Q: The target is an acyltransferase from Blautia, possibly just one domain of it: MIELADNVRLSFNVTFVTHDGGTWAFRDNKRYADVIRYGKIYVGEHTFIGTGVIIMPGVTIGKRCVIGAGAVITRDIPANSVAVGVPAKVISTTEQYAEKCLKEQRTYNKEEYLRDKRKYLLEWLK

The starting binder is a nanobody, numbered sequentially along its chain: QVQLVESGGGSVQAGGSLRLSCAASGSVSSFHEMGWFRQAPGKEREGVAALKIVAGVPYYANSVKGRFTVSLDNAKNTVYLQMNSLKPEDTALYYCAAKKGYSYYDEIFEDMDYWGQGTQVTVSA

The two are predicted to dock like this:
């Protein structure tokens, strides 16, 4: 039901939903008593899954993705994508995200950074 | 309607290779899943290999893993099945199939919307 490829990294409280519990609402009706919904989940290699992400049944996530914290993944995600939100949407490529991170690192004042690394990083993270 | 046309079937000796093609009359980028099924005489039709189109992730039956490769050429609207190290038990009528709609609790190889006519693959000992 759940397959994680090589080097997948999960943060905390990631939920893999493999069944449709919503069928409980109508399974006591004999017409629907045997309704069962399943979906295999696959996460491609080197993908990072953020804290509190929920992945719905039948979702395939491509390789080298970054899934933002708290996202609810309701549809397949292309390889090399950054996806965020509820429902999750692709907002950039992984490469674009990497370039953004590199730019933010480069905008640090190198002299100030070396003298007061802790203070500067705390202000940056705010 | 979408039409799927298979080609590339034929006869080969065990250990040989074949490449099947499935040309779609519409854009394959609009499909959720596209892949290959086979049916040997007296047996139920079974899923062989399929590609989840958006994620680009292939899925294979255990009996063909490591020997078969499914791939897609978007420009030609064509899905391929490269079959290597063929065995007599691979003998079957091979069908191309596609699933267009996304469903919330999707399963690979299930609920295909479109089917080709089939192409015969025969592997002799």
């Amino acid at each position: 039901m759940i397959e994680l490829a090589d080097n997948v990294r999960l943060s905390f409280n990631v939920t893999f939903v493999t069944h449709d519990g919503g069928t409980w609402a109508f399974r006591d009706n004999k017409r629907y008593a045997d309704v069962i919904r399943y979906g295999k989940i696959y996460v491609g290699e080197h993908t990072f899954i953020g804290t509190g992400v929920i992945i719905m049944p039948g979702v395939t996530i491509g390789k080298r993705c970054v899934i933002g914290a708290g996202a609810v993944i309701t549809r397949d995600i292309p390889a090399n994508s950054v996806a965020v939100g509820v429902p999750a949407k692709v907002i950039s490529t992984t490469e674009q995200y990497a370039e953004k991170c590199l730019k933010e690192q480069r905008t640090y004042n190198k002299e100030e950074y070396l003298r007061d690394k802790r203070k500067y990083l705390l202000e940056w993270l705010k | 309607q979408v039409q799927l046309v298979e080609s590339g079937g034929g006869s080969v000796q065990a250990g040989g290779s074949l490449r099947l093609s499935c040309a779609a009359s519409g854009s394959v980028s609009s499909f959720h899943e596209m892949g290959w099924f086979r049916q040997a005489p007296g047996k139920e039709r079974e899923g062989v290999a399929a590609l989840k189109i958006v994620a680009g992730v292939p899925y294979y039956a255990n009996s063909v893993k490591g020997r078969f490769t499914v791939s897609l050429d978007n420009a030609k609207n064509t899905v391929y099945l490269q079959m290597n190290s063929l065995k007599p038990e691979d003998t079957a009528l091979y069908y191309c199939a596609a699933k267009k709609g996304y469903s919330y609790y999707d399963e690979i190889f299930e609920d295909m919307d479109y089917w080709g006519q089939g192409t015969q693959v025969t592997v002799s000992a």

How does it sit?

A: Every structure and outcome here is computed, not measured. The nanobody lies mostly against target loops. From CDR2, Lys52 forms a salt bridge with target Asp76 and hydrogen bonds to Thr60 and the Gly58 backbone, with Val54, Ala55, Val57 and Tyr59 packed nearby. CDR3 contributes Tyr102, Tyr104, Tyr105 and Glu107. Each step mutates the working design, the best so far, and is compared with it.

Q: Rate Ser103Asp with Glu107Trp, both in CDR3: helps, hurts or neutral?

A: Hurts, by prediction. Ser103 has no steady contact, while Glu107 rests against target Tyr38. The variant cannot be placed reliably, but tryptophan may be too bulky there, or the new aspartate may disturb the loop.

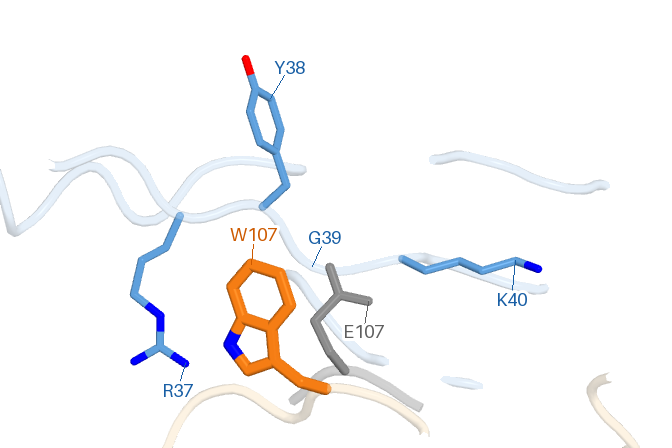
Glu107Trp near target Tyr38 and Lys40, with the old side chain gray, the new one orange and target residues blue. These views use one predicted model apiece and draw its polar contacts as dashes; some don't hold up in repeat predictions, and the text doesn't count them.

Q: Would Ala55Ser with Glu107Leu make a stronger or weaker binder?

A: Much weaker, as modelled, with no dependable pose. Serine adds polarity where Ala55 touches target Thr60, and leucine removes it beside target Tyr38. Either could be responsible.

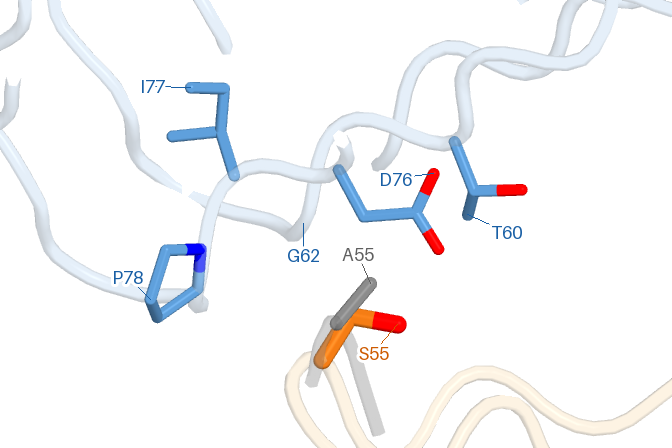
Ala55Ser, laid onto the working design's pose, near target Thr60 and Pro78.

Q: Which way do Val54Ala, Tyr59Ile and Tyr102His shift affinity?

A: Sharply downward, in the prediction. Val54 lies against target Asp76 and Pro78, Tyr59 hydrogen bonds to target Thr60, and Tyr102 to the target's Thr74 backbone. The new contacts are uncertain, but all three replacements are smaller, so the fit may loosen.

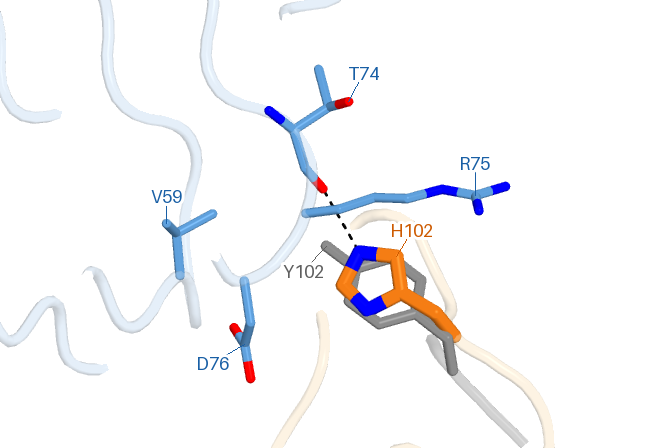
Tyr102His beside target Thr74 and Arg75.

Q: In which direction do Ala55Val, Tyr102Phe and Asp106Gly push binding?

A: Far downward, as computed, and no clear pose emerges. Valine adds bulk against target Thr60, and phenylalanine lacks the hydroxyl that bonds to target Thr74. Asp106 only grazes the target, but glycine could make CDR3 floppier. These effects cannot be separated.

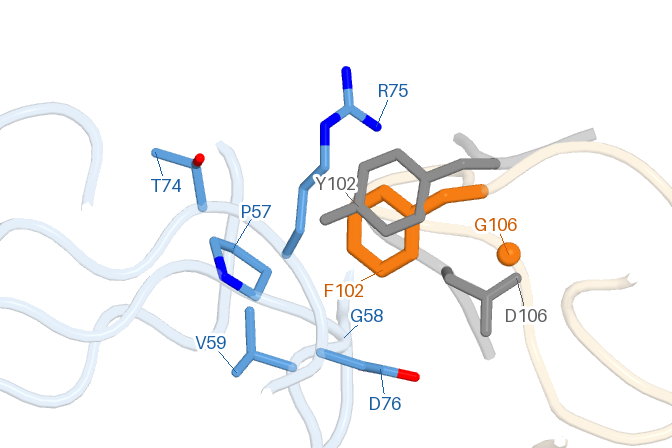
Tyr102Phe and Asp106Gly with target Gly58, Thr74 and Arg75.

Q: Do Lys52Asn, Tyr104Leu and Glu107Tyr make this a weaker binder?

A: Yes, it is predicted to be far weaker, and its position is unresolved. Neutral asparagine cannot keep the salt bridge to target Asp76, leucine replaces a ring lying on target Met56 and Thr74, and tyrosine might crowd target Tyr38.

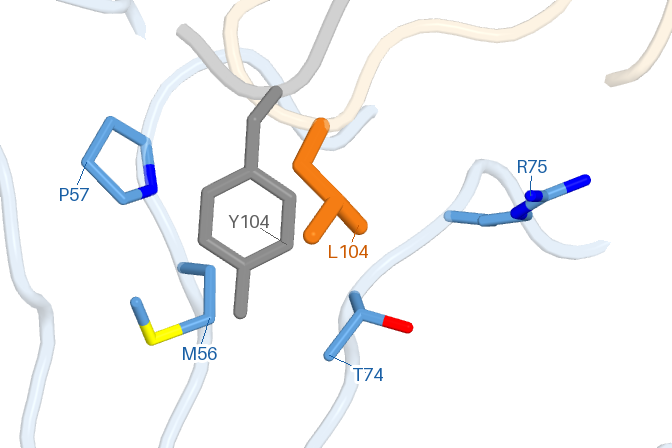
Tyr104Leu, overlaid on the working design's pose, near target Met56 and Thr74.

Q: Would Ala55Val with Tyr104Glu hurt the binder's grip?

A: Yes, a large loss is expected. With no trustworthy pose, one guess is that a carboxylate suits the target's greasy Met56 poorly. Valine at 55 also reappears, so crowding at target Thr60 is another.

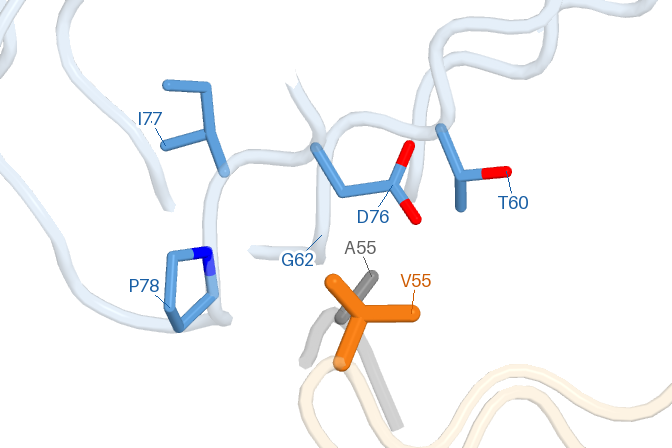
Ala55Val near target Thr60 and Pro78.

Q: How do His32Arg, Lys52Leu and Tyr59Asp rate?

A: They hurt badly, by prediction, leaving no settled pose. His32, in CDR1, only brushes target Asp76. Leucine cannot make Lys52's side-chain bonds, and aspartate is probably too short to replace Tyr59 against target Lys40 and Thr60. The added arginine evidently does not compensate.

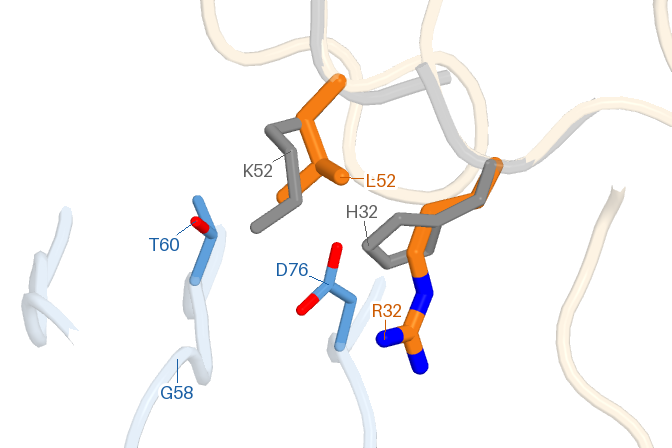
His32Arg and Lys52Leu, set on the working design's pose, with target Gly58, Thr60 and Asp76.

Q: With Val57Phe and Asp106Gly, is the binder stronger or weaker?

A: Weaker, as modelled. Val57 fits against target Tyr42 and Thr60, where a ring may be too large. The placement is doubtful, however, and glycine in CDR3 could equally explain the loss.

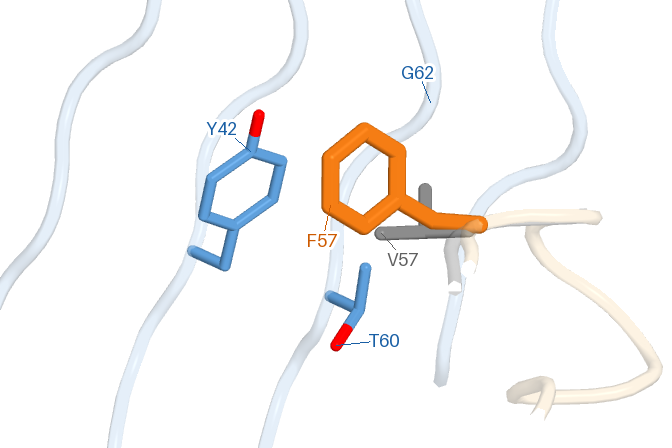
Val57Phe beside target Tyr42 and Thr60.

Q: Predict how Ala55Gly, Tyr102Ser and Tyr105Phe shift affinity.

A: Affinity likely drops steeply. Glycine removes the methyl touching target Thr60, and serine removes the ring on target Arg75. Tyr105 keeps its ring but loses its hydroxyl, at a site lined by target His19, Asp20, Arg37 and Pro57. Lost packing is plausible, though no firm pose confirms it.

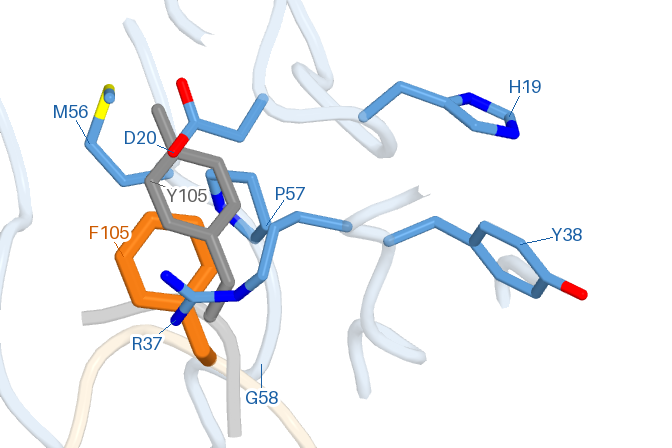
Tyr105Phe among target His19, Asp20, Arg37 and Pro57.

Q: Where do His32Leu and Val54Ile push binding?

A: Downward, in the prediction. Leucine removes a polar group near target Asp76, and isoleucine adds a carbon against target Asp76 and Pro78. The variant has no reliable placement, and the old contacts do not explain the drop.

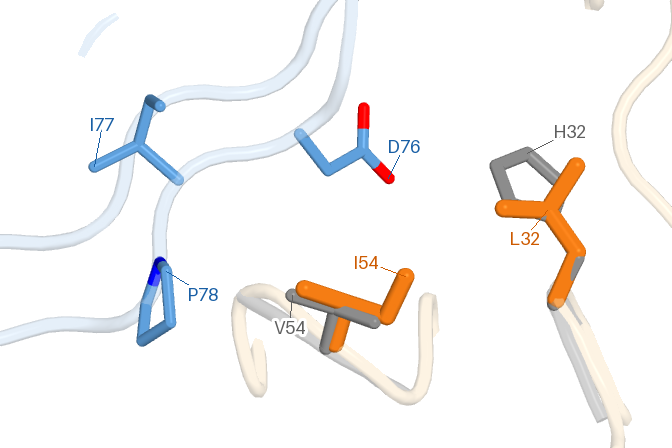
Val54Ile and His32Leu near target Asp76, Ile77 and Pro78.

Q: Is the binder weaker with Lys52Arg, Val54Leu and Met112Leu?

A: Not weaker, just about equivalent, as computed. Arginine retains the positive charge and the bonds to target Gly58, Thr60 and Asp76. Leu54 covers the same residues as valine, and position 112 still has no steady contact. Tyr59 gains target Tyr42, while Tyr105 loses target His19. The working design stays unchanged.

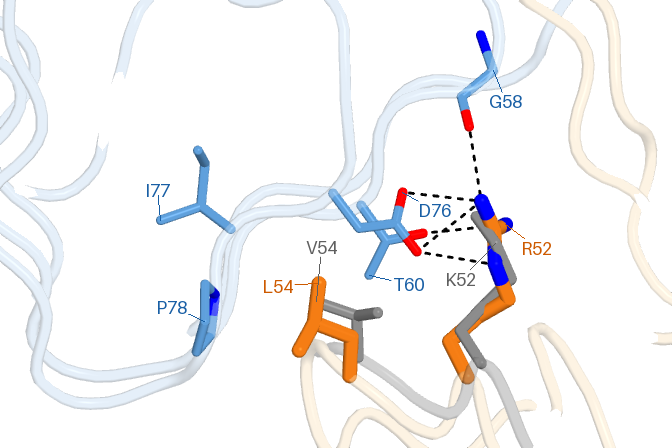
Lys52Arg and Val54Leu with target Gly58, Thr60, Asp76 and Pro78.

Q: Would Val57Thr, Tyr105Gly and Glu107Asp hurt its grip?

A: Yes, severely, by prediction, and the pose becomes uncertain. Glycine deletes the ring lying against target Arg37 and Pro57, a likely cost. Threonine also brings polarity to target Tyr42, and aspartate has less reach toward target Tyr38.

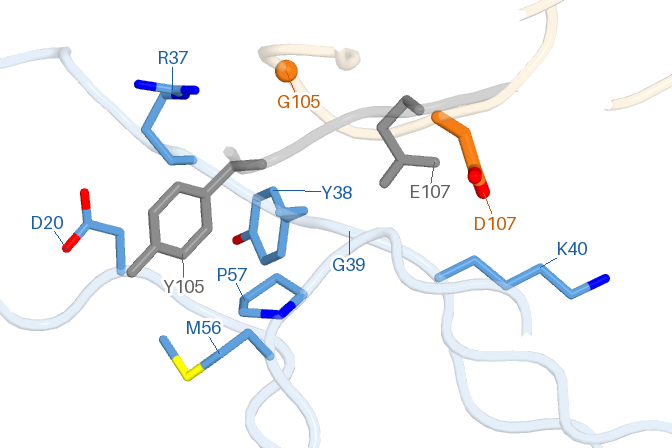
Tyr105Gly and Glu107Asp, superposed on the working design's pose, near target Arg37, Tyr38 and Pro57.

Q: Rate Lys52Arg with Tyr102Phe: helps, hurts or neutral?

A: Helps, as modelled, and this becomes the working design. Arg52 preserves lysine's bonds. Phe102 gives up the hydrogen bond to target Thr74 but lies against target Gly58 as well as Arg75. Tyr104 gains packing on target Pro57, a backbone-to-backbone hydrogen bond with target Gly58 and a hydrogen bond to target Arg75. Tyr59 loses target Lys40, and Tyr105 loses target His19.

CDR3 may be seating more snugly, but neither mutation is tested alone. Both appear in earlier steps that bring no gain, so their companions seem to matter.

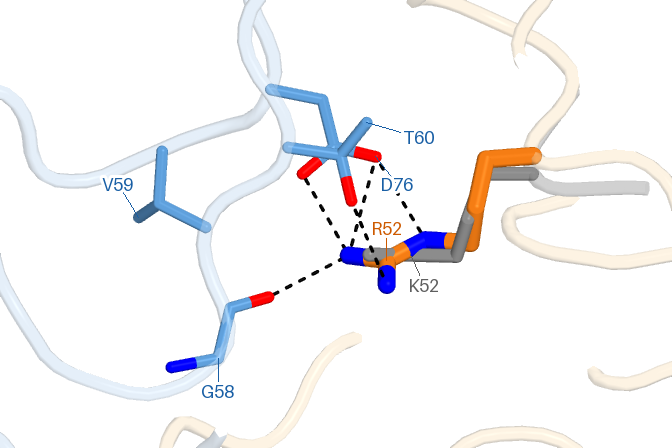
Lys52Arg with target Gly58, Thr60 and Asp76.

Q: Would Arg52His and Tyr59Leu then give a stronger or weaker binder?

A: Far weaker, in the prediction, with no clear placement. Histidine is shorter than arginine and usually neutral, making it a poor partner for target Asp76. Leucine cannot supply Tyr59's hydrogen bond to target Thr60.

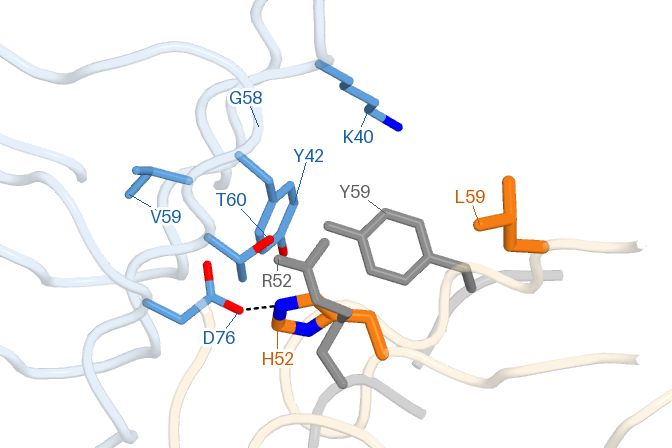
Arg52His and Tyr59Leu near target Thr60 and Asp76.

Q: In which direction do Arg52Met and Tyr104Phe shift affinity?

A: Strongly downward, as computed. Methionine has length but no charge for target Asp76, and phenylalanine lacks a hydroxyl to offer target Arg75. Either might matter, since the new arrangement is unresolved.

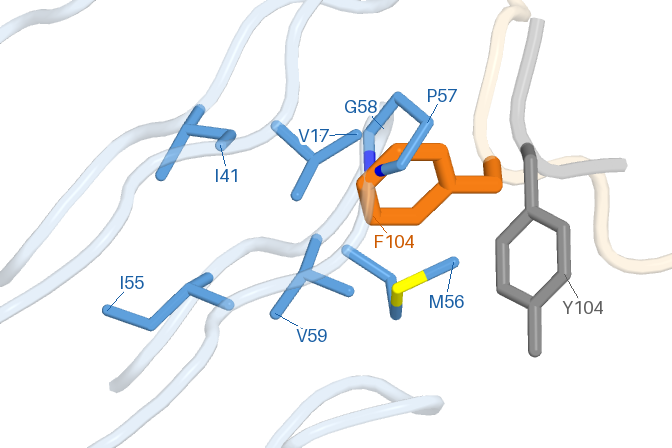
Tyr104Phe, placed on the working design's pose, near target Met56, Pro57 and Gly58.

Q: Which way do Arg52Phe and Tyr104Ser push binding?

A: A long way down, by prediction, without a dependable pose. Phenylalanine cannot form the salt bridge, and serine is probably too small to cover target Met56, Pro57 and Thr74 as the tyrosine ring does.

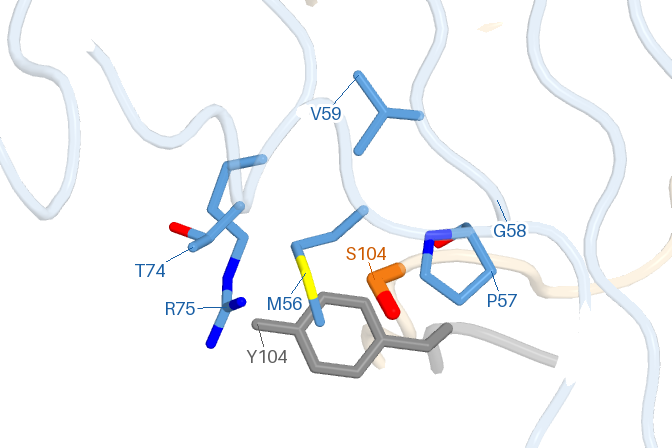
Tyr104Ser, mapped onto the working design's pose, near target Met56, Pro57 and Thr74.

Q: Do Gly101Asp, Glu107Gln and Asp111Asn make it a weaker binder?

A: No, it is predicted to be stronger, and all three are kept. Glu107 only skims the target in the working design, whereas Gln107 rests on target Tyr38 and hydrogen bonds to its backbone. An amide can donate a hydrogen bond, which a carboxylate cannot, and that may help. Positions 101 and 111 make no steady contact before or after, but could influence loop shape, so the credit is unassigned. Phe102 also gains target Val59, while Tyr104 loses its bond to target Arg75.

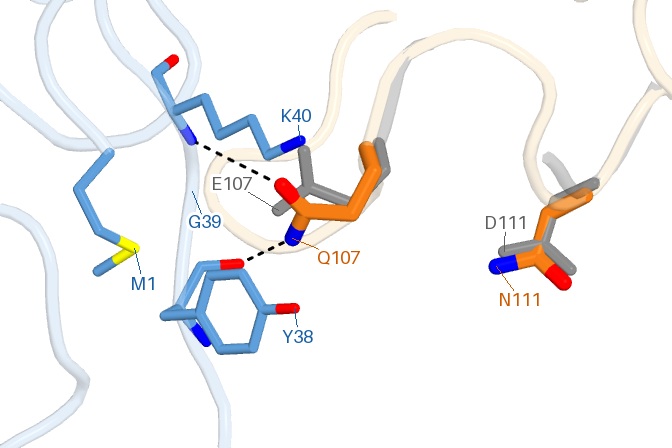
Glu107Gln and Asp111Asn with target Tyr38, Gly39 and Lys40.

Q: Which design comes out best overall?

A: The one carrying Lys52Arg, Gly101Asp, Tyr102Phe, Glu107Gln and Asp111Asn. Its predicted binding is far better than the starting design's, though the modelled interface is only moderately certain.

Its sequence is: QVQLVESGGGSVQAGGSLRLSCAASGSVSSFHEMGWFRQAPGKEREGVAALRIVAGVPYYANSVKGRFTVSLDNAKNTVYLQMNSLKPEDTALYYCAAKKDFSYYDQIFENMDYWGQGTQVTVSA

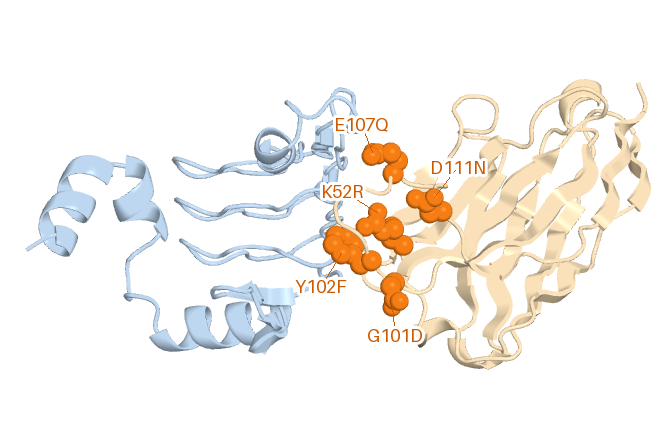
The whole final complex, with the target pale blue, the binder pale orange and side chains that differ from the start as orange spheres.

Q: What does this target want from a binder?

A: The predictions favor a long, positive side chain at binder position 52, reaching target Asp76, Thr60 and Gly58. Around it they favor compact nonpolar residues at 54, 55 and 57, and Tyr59 bonding to target Thr60. In CDR3 they favor aromatic rings: Phe102 on target Gly58, Val59 and Arg75, Tyr104 on target Met56, Pro57 and Thr74, and Tyr105 on target Asp20, Arg37, Tyr38 and Pro57. Glutamine at 107 appears to suit the target's Tyr38 backbone.

Because every step combines mutations, the warnings are inferences. The predictions go against removing the charge at 52, shrinking the rings, resizing Ala55, and placing glycine at 106 or large hydrophobic residues at 107.